# A nanobody on the strands of a Chryseobacterium ACT domain

A β-sheet surface asks a binder to do several kinds of chemistry at once. Aromatic rings need covering, exposed backbone needs hydrogen-bond partners, and charged side chains must be paired or left in water. An ACT domain-containing protein from Chryseobacterium posed this problem to a nanobody, on a site formed by strands with adjoining helices and loops. All structures and outcomes here were predicted by computation, and none was measured.

Target sequence: MKKEHKEYTITAYTEDCLGLISRINAIFSRRRISMVNFNMGPVETENIRKFVITIRETEESVQKITRQMEKQVDILEVHYHRNPYFTAIEHAS

Starting nanobody: QVQLVESGGGLVQAGGSLRLSCAASGFTFSILPMYWYRQAPGKEREWVAAIAGRINIAEYADSVKGRFTISRDNAKNTVYLQMNSLKPEDTAVYYCYVTDYGNYWGQGTQVTVSA

Modelled complex:
Amino acid sequence: MKKEHKEYTITAYTEDCLGLISRINAIFSRRRISMVNFNMGPVETENIRKFVITIRETEESVQKITRQMEKQVDILEVHYHRNPYFTAIEHAS
Amino acid sequence: QVQLVESGGGLVQAGGSLRLSCAASGFTFSILPMYWYRQAPGKEREWVAAIAGRINIAEYADSVKGRFTISRDNAKNTVYLQMNSLKPEDTAVYYCYVTDYGNYWGQGTQVTVSA
């Protein structure tokens, strides 16, 4: 049946550590999900770094990804929100 | 058992302020991020703000940055949205939201900003 894809922004707060970019990227690549945008911000407060990732998926997929990210040792917390003004429909053809 | 109850909406003139509250129950409040969304008539529900559960960091939609502040009180299981410098474009039903193996929305509270 039709799956409605929307654009989501995922925000992850992390401790600054080596190899984290590769581990985050692996979560998306194993699911064959292309990132629309990936931004690693500077270390701001309390040695916390912010990653902002944009993907176009179903909400179910976004929720699975964020739960998997929350299991990473160096990821402190993850949240997401839906961006306005984007909808795509995926057909199983 | 998850319940979210918004309150604090009303009618206010442009430039005014309101503080919304969302009382939460039925889940471990302190560890989950909490969200505010809003829906104007004829438009899709849109994200307004999020606040992390385990760390005290908030994020805002560009349209409300500098005017709105999200906060939480873990002792009261309550999320707040302080809305300052309100504009007619902020008129909407405001919803509290949480997700944890399910999607849970409050019933909404109406905010109306007159010119």

Numbering runs sequentially along each chain and follows no antibody scheme. Each mutant carried one replacement in the binder and was compared with the running best, initially the starting design.

## E59I

Replacing the binder's CDR2 glutamate with isoleucine was expected to hurt greatly. Binder E59 had formed a salt bridge with target K50, hydrogen-bonded to Y13 and rested against H79. Isoleucine offers neither charge nor a hydrogen-bond acceptor, which may explain why the mutant could not be placed reliably on the target.

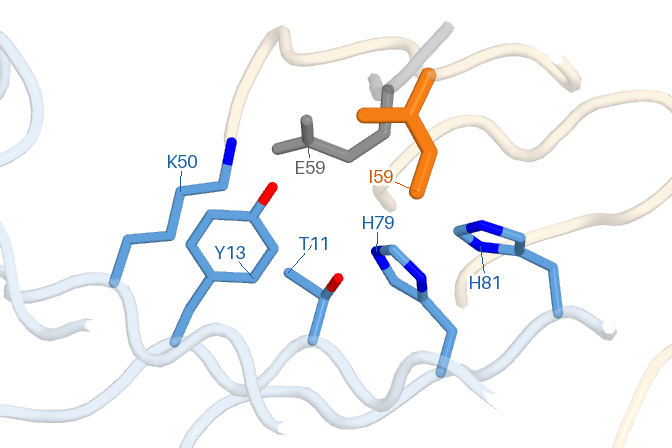
Binder E59I near target Y13, K50 and H79, with the old side chain gray, the new one orange and target residues blue. These views use one predicted model apiece and draw its polar contacts as dashes; the text goes by what most predictions agree on, which may be fewer bonds.

## Y97F

The calculation disfavored Y97F, in CDR3. The tyrosine had hydrogen-bonded to the target's E59 and Y80, and without its hydroxyl no dependable binding geometry emerged. A wholly nonpolar ring was perhaps a poor neighbor for these polar groups.

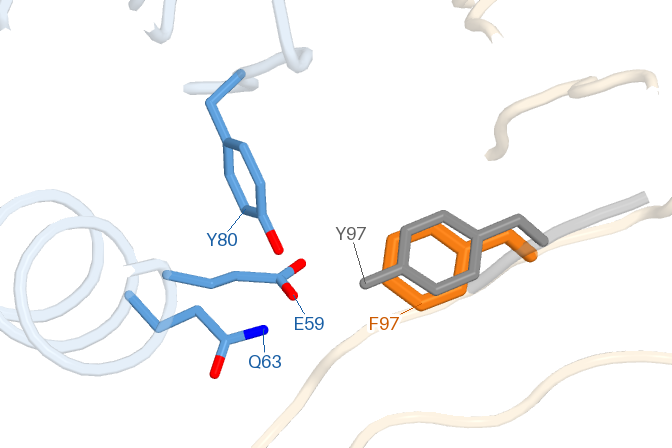
Binder Y97F with target E59, Q63 and Y80.

## N103I

With N103I, also in CDR3, the modelled interface deteriorated sharply. The asparagine amide had hydrogen-bonded to Q63 on a target helix. Isoleucine cannot do so, and the mutant's position on the target became uncertain, suggesting a need for polarity here.

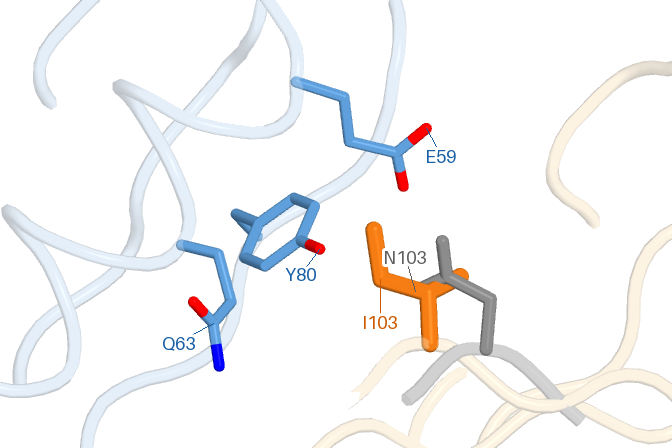
Binder N103I beside target E59, Q63 and Y80.

## Y97H

The Y97H mutant was expected to be a stronger binder and became the running best. Unlike tyrosine, histidine kept no persistent contact with the target. Binder T99 and N103 lost their hydrogen bonds to target Q63, and N103 bonded to the target's E59 instead. The tyrosine's bonds were therefore dispensable. A smaller, still polar ring may have allowed a rearrangement that phenylalanine did not.

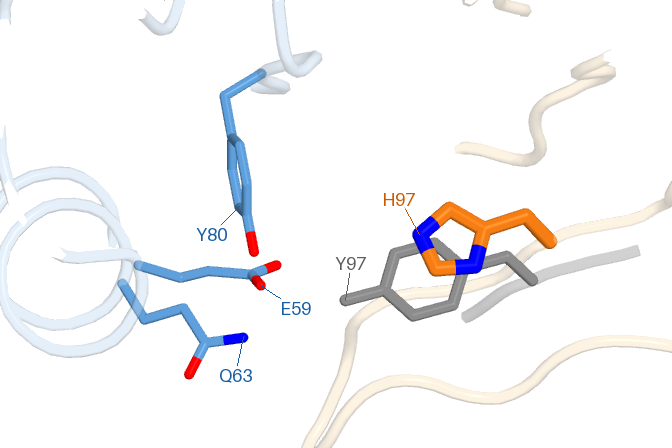
Binder Y97H with target E59, Q63 and Y80.

## E59N

Asparagine in place of binder E59 was strongly disfavored by the calculation. The glutamate had lain near the target's similarly charged E44, but also touched Y13, K50 and H79, hydrogen-bonding to the tyrosine and pairing with the lysine. The shorter, neutral amide gave no reliable complex. Taken with E59I, this implied that the carboxylate's charge and reach mattered more than polarity alone.

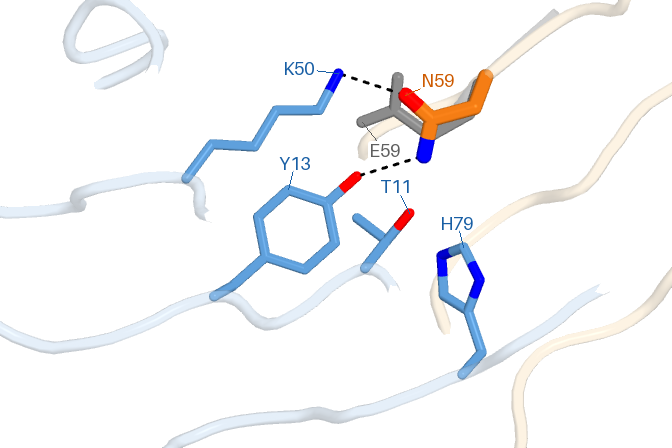
Binder E59N near target Y13, K50 and H79.

## G53R

G53R, in CDR2, was expected to give a much weaker binder. The glycine backbone had hydrogen-bonded to target E77. Although arginine could in principle pair with that acid, no trustworthy arrangement was found. Its bulk probably did not fit where the loop approached the strand so closely.

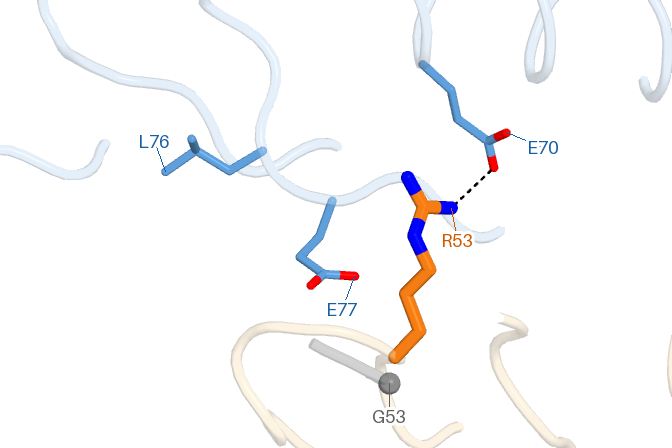
Binder G53R with target E70, L76 and E77.

## I57V

Shortening CDR2's I57 to valine was expected to hurt. Isoleucine had lain against target Y13 and E44, whereas valine reached only Y13. The missing carbon apparently cost useful coverage of the surface.

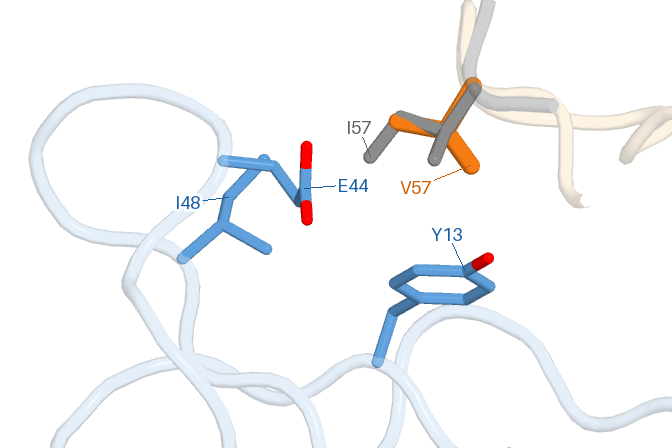
Binder I57V beside target Y13, E44 and I48.

## A50T

The modelled interface improved with A50T, and this CDR2 replacement joined Y97H in the running best. Alanine had only grazed target H79, while threonine sat against it. The slightly larger side chain plausibly filled spare room beside the ring.

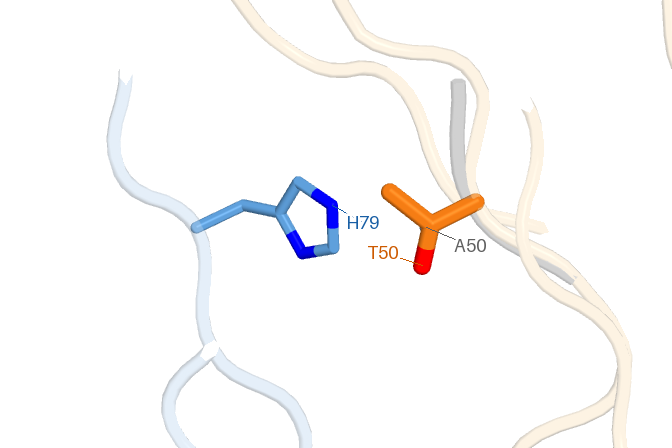
Binder A50T next to target H79.

## T99D

T99D, in CDR3, was disfavored by the calculation. Threonine had rested against target Y80, and aspartate hydrogen-bonded to that residue and formed a salt bridge with target R67. These attractive-looking contacts did not explain the result. Possibly they failed to repay the loss of threonine's fit and the cost of stripping water from a charge.

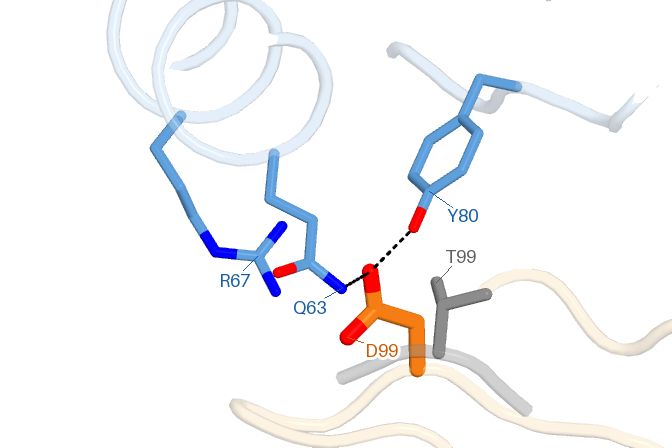
Binder T99D with target Q63, R67 and Y80.

## N103D

Exchanging N103 for aspartate made the modelled interface deteriorate severely. A hydrogen bond to the target's E59 gave way to two negative charges side by side. Binder E44 gained a salt bridge with target K6, but binder R54 lost its packing on target E77, as did binder E59 on target K50. Since isoleucine had also fared badly, position 103 seemed to need a neutral hydrogen-bond donor.

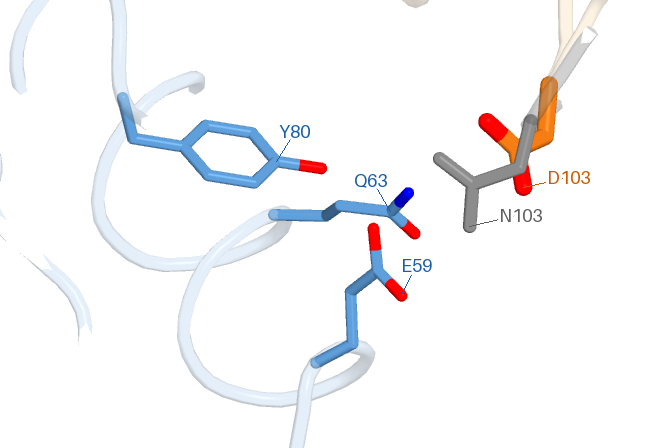
Binder N103D near target E59, Q63 and Y80.

## L32S

L32S, in CDR1, was expected to help and was carried forward with Y97H and A50T. Leucine had merely brushed target E77, and serine made no lasting target contact. Elsewhere, binder I57 gained contact with target V43. Any benefit was probably indirect, perhaps through how the loops settled.

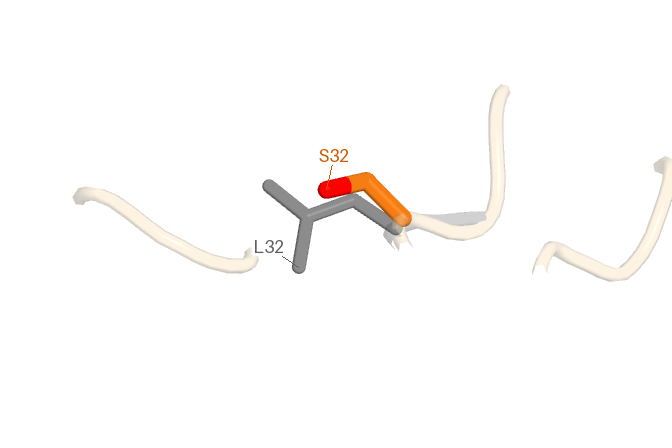
Binder L32S, with no target residue near enough to draw.

## T99M

The T99M mutant was expected to be a weaker binder. Methionine lay against target Y80 just as threonine had, so the contacts offered no clear reason. With aspartate also disfavored, a compact, uncharged side chain appeared to suit this position.

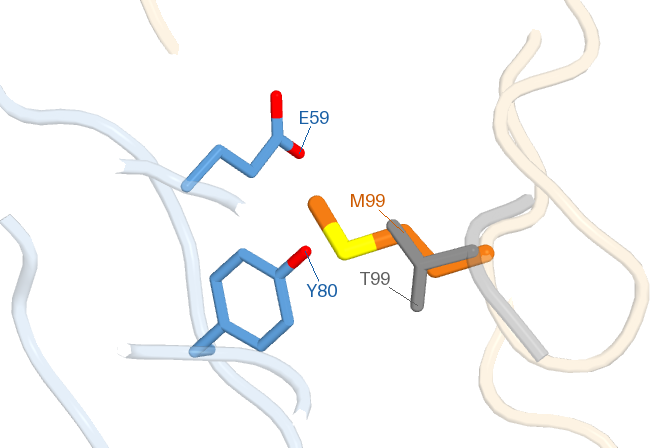
Binder T99M with target E59 and Y80.

## Y35W

The calculation heavily disfavored Y35W, at the end of CDR1. Tyrosine had packed against target H79 and Y80 and hydrogen-bonded to the Y80 backbone. Tryptophan kept that bond and the H79 contact but no longer packed against Y80. Binder R54 and I57 also lost their packing on target E77 and V43, respectively, suggesting that the larger ring disturbed the wider fit.

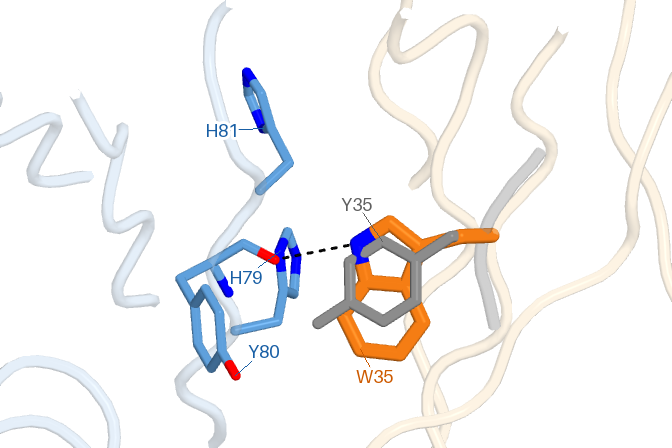
Binder Y35W beside target H79, Y80 and H81.

## D100Q

D100Q, in CDR3, left the modelled interface about as good as before, and the running best stood. Aspartate had sat near the negative charge of target E70, which glutamine touched only lightly. Binder E44 gained contact with target Y85, while I57 lost target V43. The repulsion may have been too mild for its removal to matter.

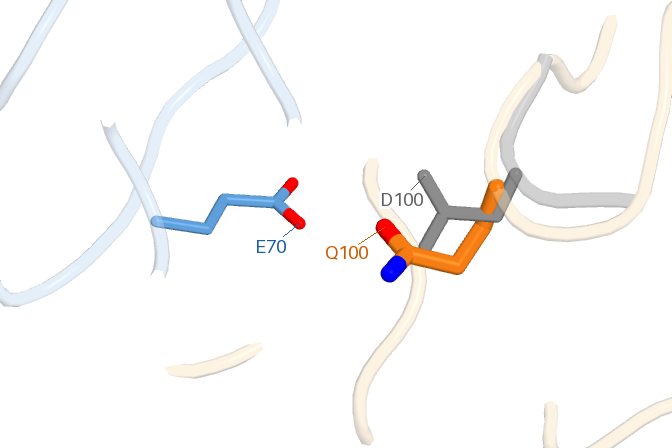
Binder D100Q near target E70.

## I31P

Proline at CDR1 position 31 was expected neither to help nor to hurt, and was not kept. Like isoleucine, it scarcely met target E77. Binder E44 picked up target Y85, while binder I57 and E59 lost packing on target V43 and K50, respectively. This part of the loop apparently tolerated a constrained backbone.

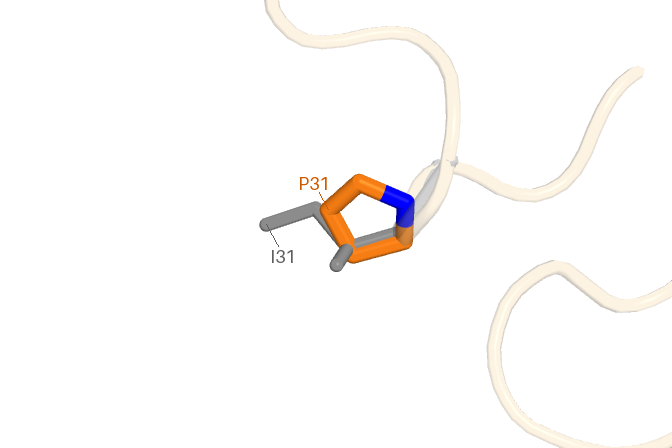
Binder I31P, with no target residue within drawing range.

## G53A

The calculation was indifferent to G53A, so glycine stayed. The backbone hydrogen bond to target E77 survived, although binder I57 lost touch with target V43. There seemed to be room for a methyl group where arginine had not been tolerated.

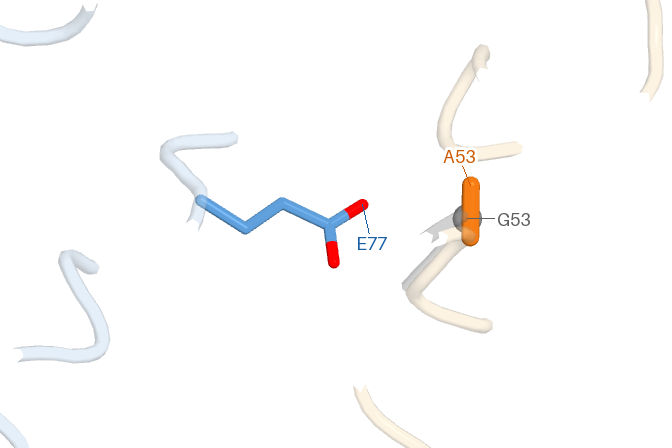
Binder G53A next to target E77.

## I31S

The I31S mutant was expected to bind about as well as the running best and did not displace it. Serine, like isoleucine, only skimmed target E77. Binder E44 gained target Y85 and I57 lost target V43. Hydrophobicity appeared unnecessary at so peripheral a position.

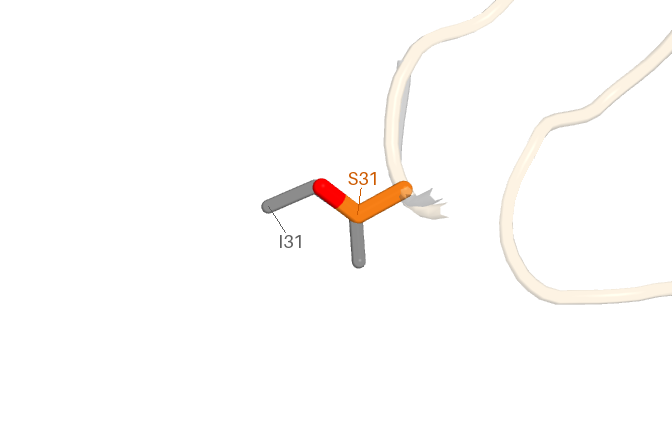
Binder I31S, with no target residue close enough to show.

## R54K

R54K, in CDR2, made no appreciable difference to the calculation and was not adopted. Lysine preserved arginine's packing against target E77 and its backbone hydrogen bond, although binder I57 and E59 lost packing on target V43 and K50, respectively. Arginine's guanidinium group thus seemed inessential.

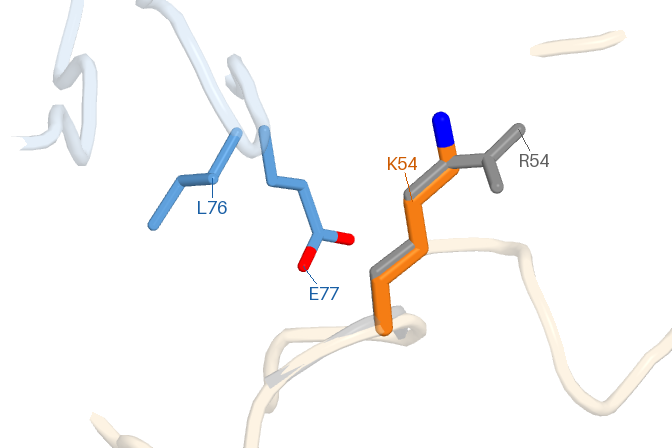
Binder R54K with target L76 and E77.

## I31L

With I31L the modelled interface neither improved nor deteriorated, and isoleucine remained. Both isomers made only glancing contact with target E77. As with proline and serine, the side chain probably contributed little.

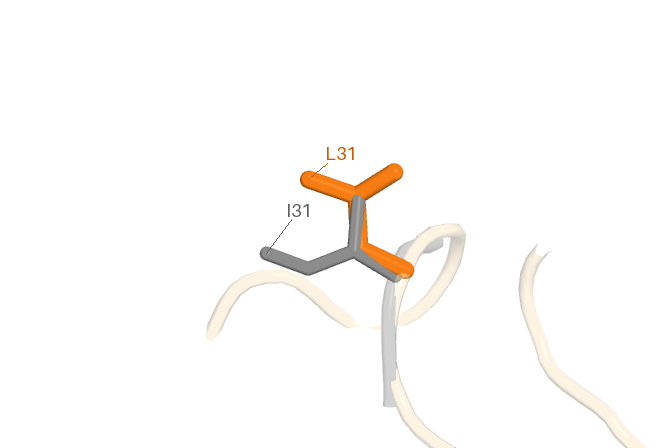
Binder I31L, with no target residue near enough to appear.

## The resulting design

The best design overall combined L32S, A50T and Y97H. The calculation strongly favored it over the start and placed it on the target with confidence.

Final nanobody: QVQLVESGGGLVQAGGSLRLSCAASGFTFSISPMYWYRQAPGKEREWVATIAGRINIAEYADSVKGRFTISRDNAKNTVYLQMNSLKPEDTAVYYCHVTDYGNYWGQGTQVTVSA

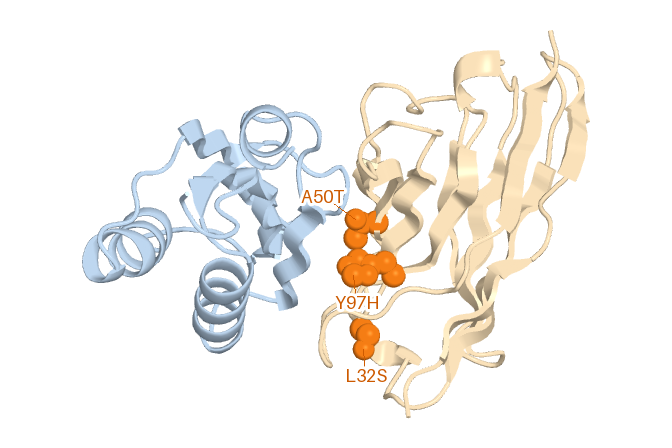
The final complex, with the target pale blue, the binder pale orange and side chains that differ from the start as orange spheres.

## What the predictions favor at this site

The modelled interface centered on the target strand from E77 to R82. Binder P33, Y35 and T50 surrounded target H79, W47 covered H81, and the backbone of residues 53 to 55 hydrogen-bonded to E77. Framework Y37 and E44 engaged target R82. Of these, P33, Y37, E44, W47 and I55 were never varied.

The predictions favor closely matched sizes along this strand: tyrosine over tryptophan at binder position 35, threonine over alanine at 50, glycine or alanine at 53, and compact threonine at 99 against target Y80. Beside target Y13 and K50, they favor isoleucine at 57 and a full-length glutamate at 59. Facing the target's E59, they favor a neutral amide at 103. Histidine at 97 and serine at 32 were preferred even without steady target contacts, while positions 31, 54 and 100 tolerated the replacements tried.

The predictions argue against excess bulk at 35 and 53, loss of the charge at 59, a purely nonpolar ring at 97, and an acid or hydrophobic side chain at 103. They also caution against aspartate or methionine at 99, where even a new salt bridge did not bring a better predicted binder.